Reshaping a minibinder against a PIN domain protein

A histidine sat among the alanines, leucines and methionine of the binding site, a polar ring on a largely greasy, helical surface. It belonged to the target, a predicted nucleic acid-binding protein from Burkholderiales that contains a PIN domain.

Target sequence: MSGSSLRGIRLRLVLDTNVVVSGLLWGGHARRLLELALTDTIALYSSPVLVDELSQTLHYAKLTKRITALQTTAQALVAHYSAMVTLVVPQQVPRVIAKDADDDQVLACAVEARAHLIASGDQHLHSLGGNYLGVRIVTPAEAAGLLETP

Starting minibinder, 72 residues: MEEKKERLAELFRKHRPDFAREAEEEYREHGEDAAMFMMLEYIIPNPDVPAEIRELFYEILRRKLREYLARN

Backbone model:
């Protein structure tokens, strides 16, 4: 069965944009995280800024062919994902990752949501040592492994 | 599903007839996905949207995502 929650606690996650795109367009552990959210096994959080980033990313010309092959649209995918997450609005977005302002948005979202995990493959986020203000930073594979183990 | 979409349209026409008309035009010109995205952009920042509209809209979107993941 579903041993996704420790002692009935539903884990709160934030996914970076690349993880969301991977789950929507390709699959793997990222897709598994989306599936767990649809069954309410985990709670996904995002923010209006991160949803806007997802929308911009899904409109990149290099993804048009894949999205068309999947018989969907960027607009549909953004809408579907937005309906699955709980949105929070960080009151401040500190500069933590000098090289990537989008990473700062992920961190701020996770803190505001009081998330347990950030799922990301981004080495800049992982360079923080796997923890930011009590939020663990893990890969999608690590997140899926934690949630699939009874 | 079509029954829920019709109910959503009815509720939205009652709540904001001007916006509902624009969303219906978007549907006709650019399809369902464009209209749903337009509705999402209205709903996300607006705390005054009636709960029945928000819940029904998100239920429709989550069902569509399940269908999408199942076929792809």
């Amino acid at each position: 069965m579903s041993g996704s929650s420790l002692r009935g606690i539903r884990l709160r996650l934030v996914l970076d944009t690349n993880v969301v795109v991977s789950g929507l367009l390709w699959g793997g552990h990222a897709r598994r995280l989306l599936e767990l959210a649809l069954t309410d096994t985990i709670a996904l959080y995002s923010s209006p800024v991160l949803v806007d980033e997802l929308s911009q990313t899904l409109h990149y010309a290099k993804l048009t062919k894949r999205i068309t092959a999947l018989q969907t649209t960027a607009q549909a995918l953004v809408a579907h994902y937005s309906a699955m997450v709980t949105l929070v609005v960080p009151q401040q977005v500190p500069r933590v990752i000098a090289k990537d302002a989008d990473d700062d948005q992920v961190l701020a979202c996770a803190v505001e949501a009081r998330a347990h995990l950030i799922a990301s493959g981004d080495q800049h986020l992982h360079s923080l040592g796997g923890n930011y203000l009590g939020v663990r930073i893990v890969t999608p594979a690590e997140a899926a492994g934690l949630l699939e183990t009874p | 599903m079509e029954e829920k979409k019709e109910r959503l349209a009815e509720l939205f026409r009652k709540h904001r007839p001007d916006f509902a008309r624009e969303a219906e035009e978007e549907y006709r010109e650019h399809g369902e996905d464009a209209a749903m995205f337009m509705m999402l952009e209205y709903i996300i920042p607006n705390p005054d949207v009636p709960a029945e509209i928000r819940e029904l809209f998100y239920e429709i979107l989550r069902r569509k995502l399940r269908e999408y993941l199942a076929r792809n």

Every structure here, and every gain, loss or tie, was computed rather than measured.

The binder met the target with two helices. From helix 3, its D33, F37, L40 and I44 lay along the target's stretch from T73 to L87. Helix 4 placed K64 and L65 against that histidine, H80, and reached across to target L24, R31 and L38. Each round made one replacement in the best design so far, called the reference.

In the first round, R66M left the predicted hold on the target neither firmer nor looser than the reference's. The arginine, on binder helix 4, had only grazed target L38, whereas methionine settled against it. Nearby, binder R62 traded its hydrogen bond to the target backbone at A83 for one at L38 and a salt bridge with target D40. The rearrangement brought no clear benefit, and R66 stayed.

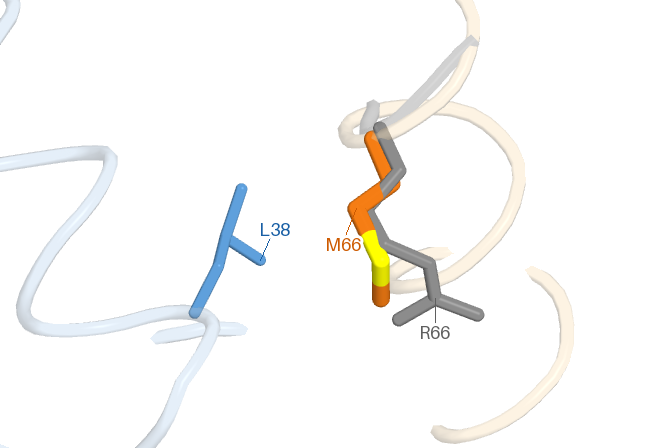
R66M beside target L38, with the old side chain in gray, the new one in orange and the target in blue. The close-ups each come from a single predicted structure, whose polar contacts are dashed; the text counts only contacts that most of the models share.

Grafting K64Y onto the reference left its modelled grip about the same. Lysine and tyrosine both leaned on target H80 from helix 4, suggesting that a ring offered little beyond what lysine's carbon chain supplied. Binder R62 again paired with target D40 and gave up its bond to A83. The lysine was kept.

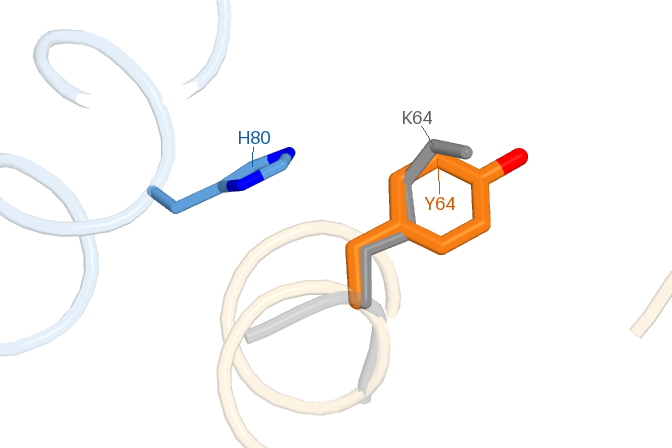
K64Y next to target H80.

The binder with I44A was expected to bind about as avidly as the reference. On helix 3, isoleucine had rested on target L87, while the short alanine found no lasting partner. That contact apparently contributed little, though removing it gained nothing, and I44 remained.

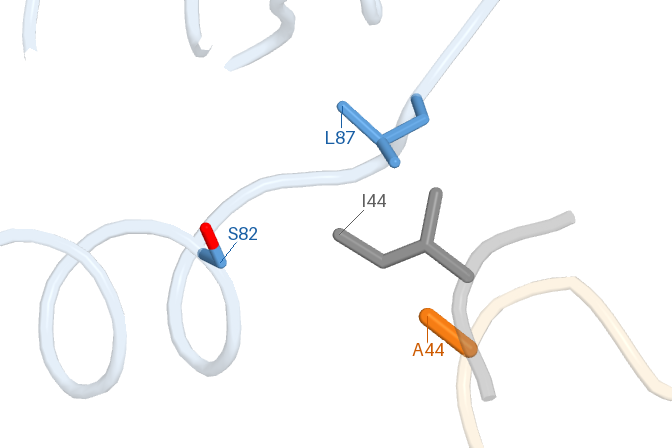
I44A with target S82 and L87.

Taken alone, F37Y gave a variant predicted to bind about as tightly as the reference. Either ring, projecting from helix 3, covered target Q75 and V78, and binder D33 picked up some packing against target T73. The added hydroxyl seemed tolerated but unused, and it was not carried forward.

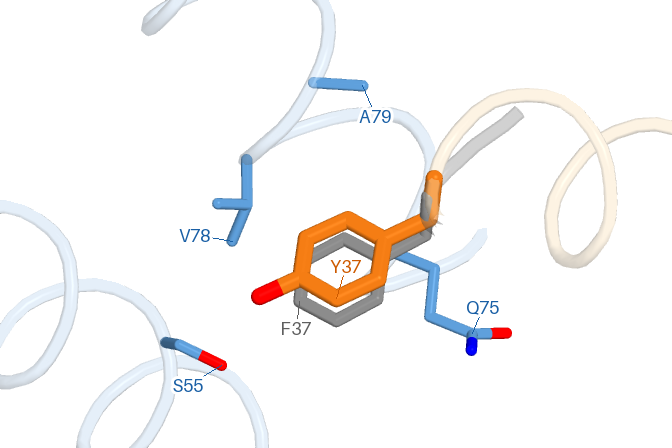
F37Y among target S55, Q75, V78 and A79.

For L61T, the computed verdict was neutral. The helix 4 leucine had lain across target A79 and A83. The smaller threonine lost that packing, but its backbone formed a hydrogen bond to target H80. Binder I44 also reached target P48, and R62 switched partners as it had with R66M. Gains and losses may have cancelled, and the reference stood.

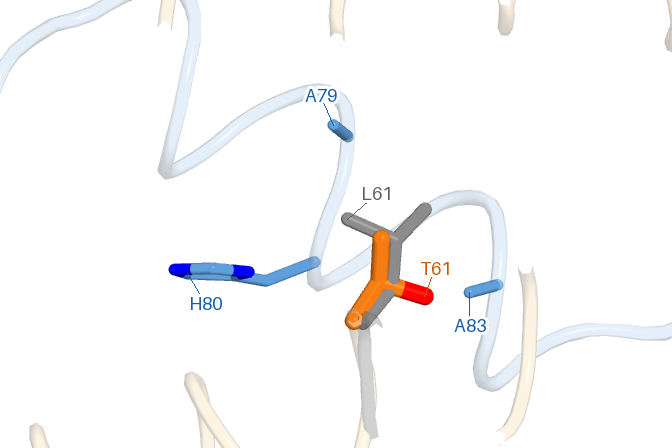
L61T near target A79, H80 and A83.

Judged against the reference, A34R had much the same predicted hold. Alanine on helix 3 had scarcely reached target Q75, and the longer arginine lay against it. Contact between two flexible polar side chains may be worth little without a hydrogen bond, and the replacement was dropped.

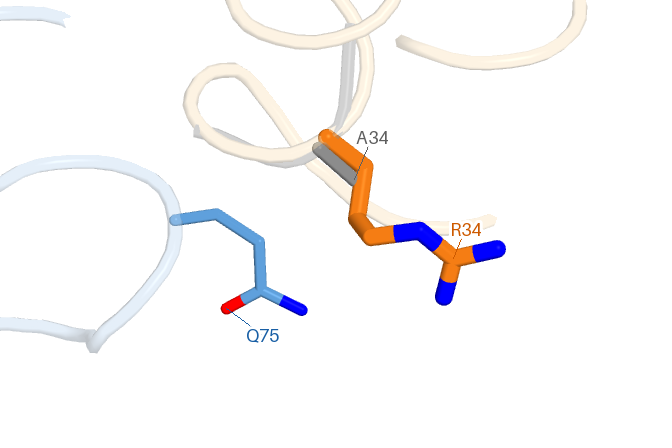
A34R beside target Q75.

Putting L69W into the reference made no real difference to its computed grip. Near the end of helix 4, leucine had touched target R31, whereas tryptophan spread over R31, L34, E35 and L38. Meanwhile binder K64 came away from target H80, which may have offset the wider coverage. Leucine stayed.

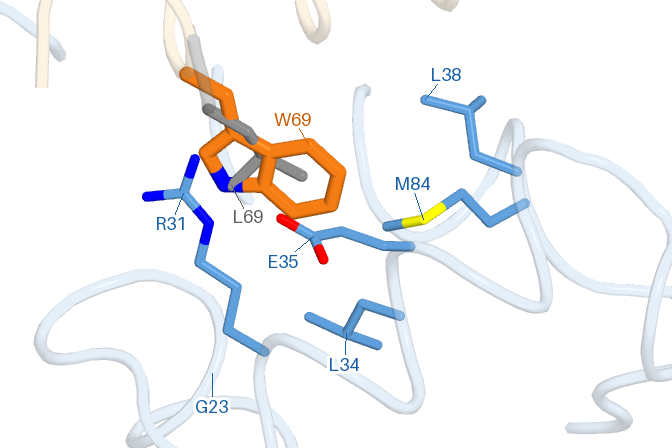
L69W with target residues including R31, L34, E35 and L38.

With R62P, the binder was predicted to bind far less avidly than the reference. Arginine had pressed against target L38 and A83 and donated a hydrogen bond to the A83 backbone. The variant could not be placed reliably on the target and was discarded. Proline lacks the backbone hydrogen that a helix relies on, so it probably distorted helix 4 in the middle of the interface.

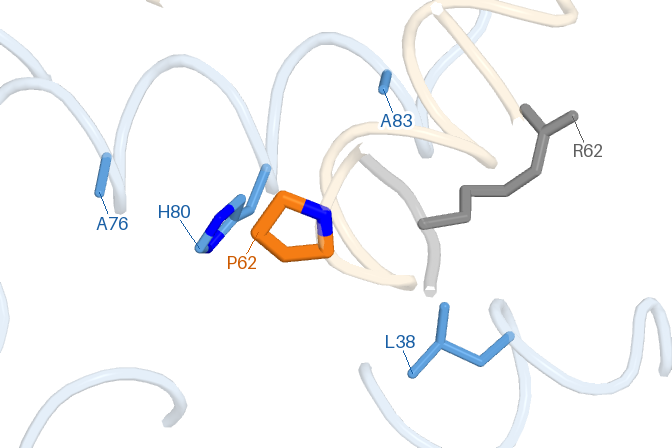
R62P laid onto the earlier design's pose, with target L38, A76, H80 and A83.

On its own, L65F was predicted to bind the target more tightly than the reference. From helix 4, leucine had contacted target L38, H80 and M84. Phenylalanine kept those partners and extended to L24 and L34, while binder R71 gained a hydrogen bond to the backbone of target Q71. The larger ring probably filled a hydrophobic hollow that leucine had left partly empty. This variant became the reference.

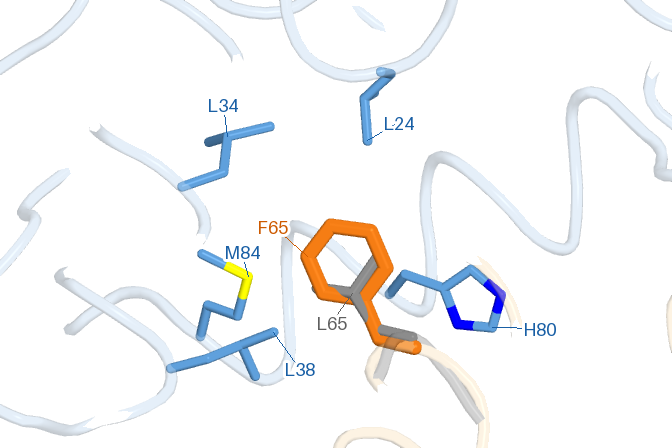
L65F among target L24, L34, L38, H80 and M84.

The computed verdict on L61W was a large loss. Where leucine had fitted over target A79 and A83, tryptophan yielded no trustworthy binding arrangement. Alanines let a neighbouring helix approach closely, so the likeliest explanation was too little room for a double ring. The replacement was rejected.

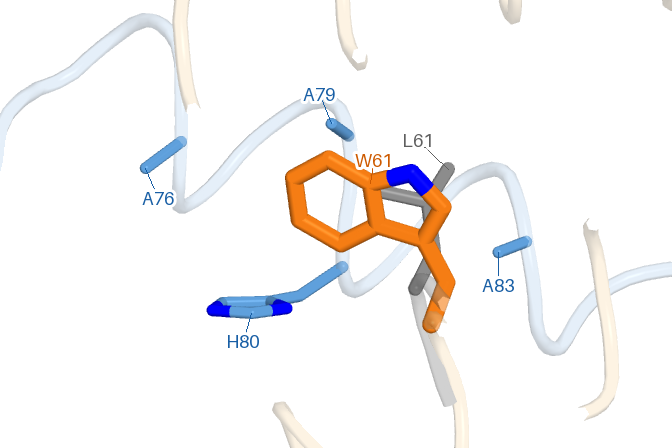
L61W near target A76, A79, H80 and A83.

Compared with the reference, the modelled hold of L69F was neither stronger nor weaker. Leucine by now touched target R31 and L38, and phenylalanine added L34 and E35. The binder backbone at positions 69 and 72 also formed hydrogen bonds to target R31. The contacts did not explain why these additions failed to help, and L69 was retained.

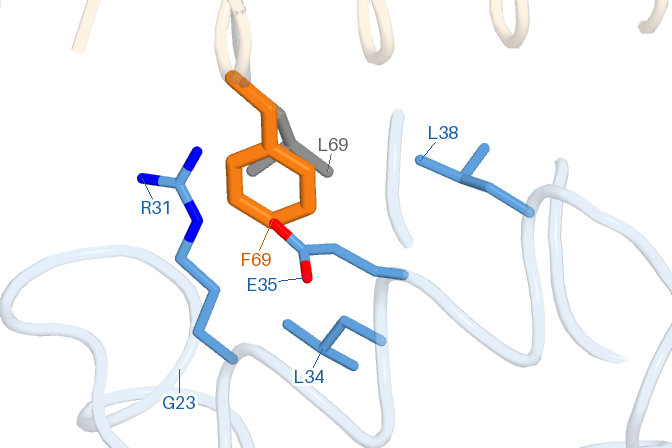
L69F with target G23, R31, L34, E35 and L38.

Introducing F37R loosened the reference's predicted grip. The phenyl ring on helix 3 had covered target Q75 and V78, but arginine only brushed Q75. Since tyrosine had been tolerated here, the position seemed to need a broad ring that could lie against the valine. F37 stayed.

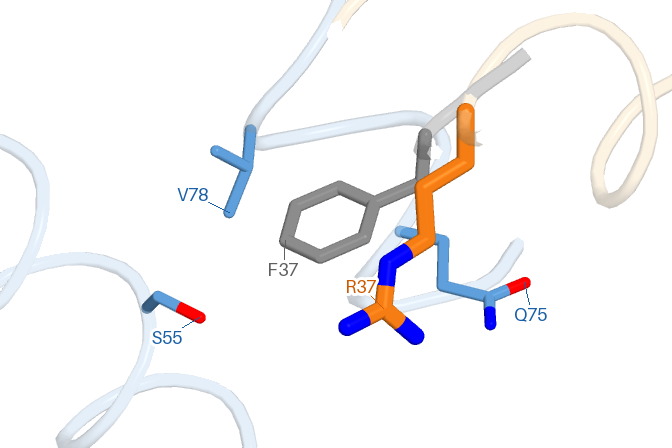
F37R beside target S55, Q75 and V78.

The binder carrying D33I was expected to bind much less avidly than the reference. On helix 3, aspartate had hydrogen-bonded to target T73 while touching A76. Isoleucine contacted Q75 and A76 but had no side-chain oxygen to accept that bond. Farther away, binder R62 lost its packing on target A83, and binder R71 its bond to target Q71. The aspartate may have helped seat the whole binder, and it was kept.

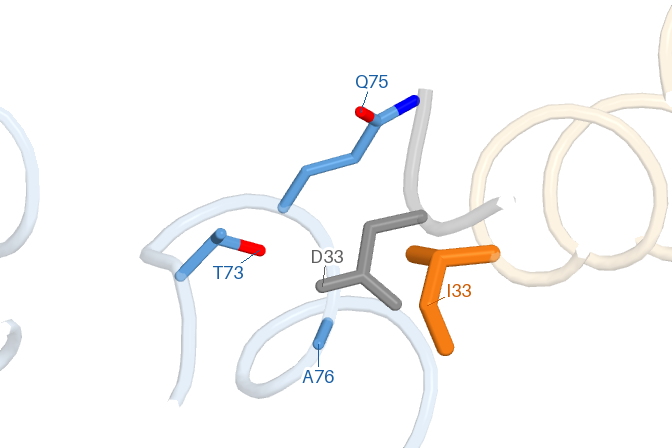
D33I with target T73, Q75 and A76.

Tried again, now alongside F65, L69W was predicted to bind far less tightly than the reference. Tryptophan once more covered target R31, L34, E35 and L38, where leucine had met only R31 and L38. Binder Y68 gained contact with target H80, but K64 lost it, and binder R66 left target L38. Because F65 also used target L34 and L38, the two large rings may have competed for space. A replacement that had been harmless in one background was costly in another, and it was set aside.

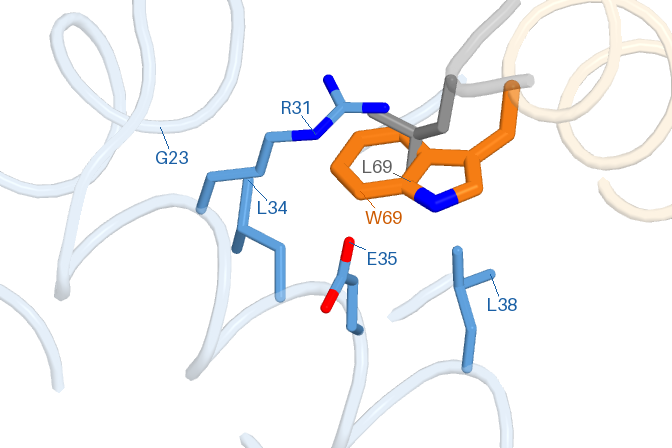
L69W among target G23, R31, L34, E35 and L38.

For L40Y, the predicted result was a loss. The helix 3 leucine had nestled against target V78, A79 and S82. Tyrosine kept A79 and S82 and added a hydrogen bond to the serine, but let go of V78. Along the same helix, binder D33 lost its bond to target T73, F37 left V78, and I44 left L87. The longer side chain probably nudged helix 3 out of place, and L40 remained.

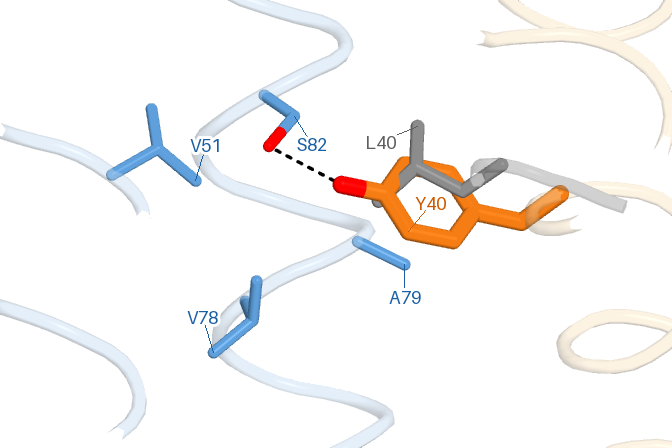
L40Y near target V51, V78, A79 and S82.

Judged against the reference, the predicted hold of L61Q was far firmer. Glutamine preserved leucine's packing on target A79 and A83 and added a hydrogen bond to H80, while binder Y58 gained contact with target S82. Threonine had given up that packing, and tryptophan had seemed too bulky. Glutamine was apparently long enough to cover the alanines and slim enough to fit, with an amide to suit the histidine. It joined F65 in the new reference.

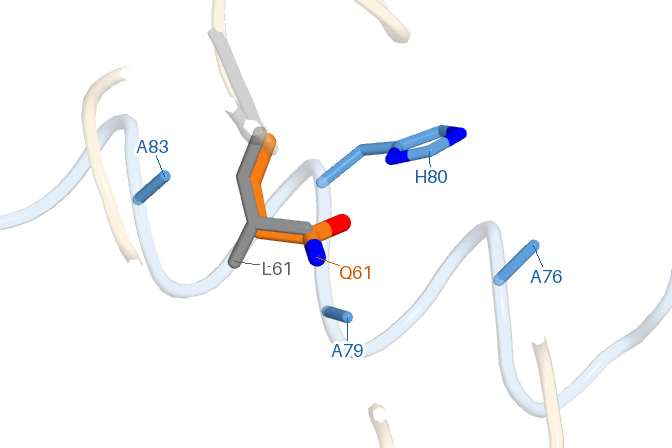
L61Q with target A76, A79, H80 and A83.

Adding R62K to the reference left its computed grip essentially unchanged. Lysine lay against target L38 and A83 as arginine had, but without the hydrogen bond to the A83 backbone. That bond therefore looked dispensable, which supported the idea that proline had done its damage mainly through the helix. R62 was kept.

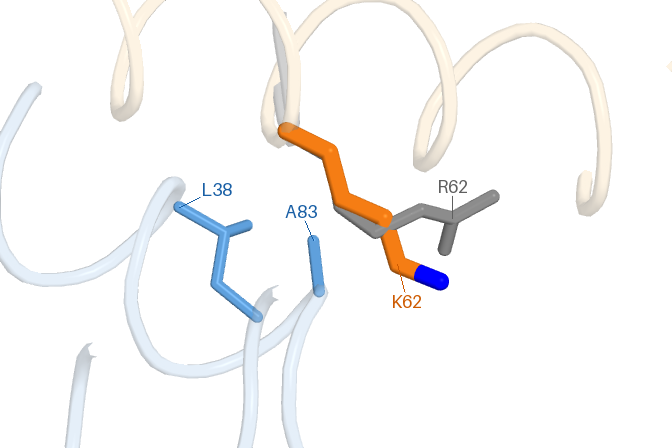
R62K beside target L38 and A83.

The best design overall was L61Q+L65F, which was predicted to bind far better than the starting design and had a confidently modelled interface.

Final sequence: MEEKKERLAELFRKHRPDFAREAEEEYREHGEDAAMFMMLEYIIPNPDVPAEIRELFYEIQRRKFREYLARN

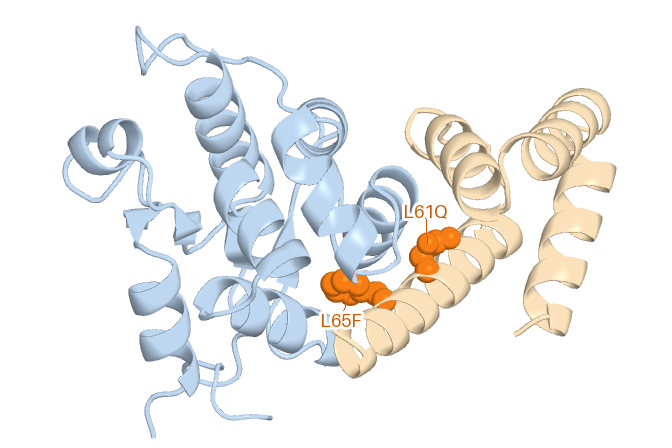
The whole final complex, with the target in pale blue, the binder in pale orange and the side chains that differ from the start as orange spheres.

The predictions favored a binder that matched both the target's histidine and the greasy surface around it. On helix 4, that meant glutamine at 61, to cross target A79 and A83 and bond to H80, and phenylalanine at 65, to fit among target L24, L34, L38, H80 and M84. On helix 3, they favored aspartate at 33 as a partner for target T73, an aromatic ring at 37 over Q75 and V78, and leucine rather than tyrosine at 40. Binder Y68 also lay against target L70, T72 and L77 and bonded to the L24 backbone, though its importance was never tested.

Binder positions 34, 44, 64 and 66 each tolerated the one alternative tried, and 62 accepted either arginine or lysine. The models argued against proline at 62, tryptophan at 61, isoleucine at 33, arginine at 37, and tryptophan at 69 once F65 was present. Extra contacts alone were often not enough, and the predicted gains came from side chains that kept their old partners and added new ones without dislodging their neighbours.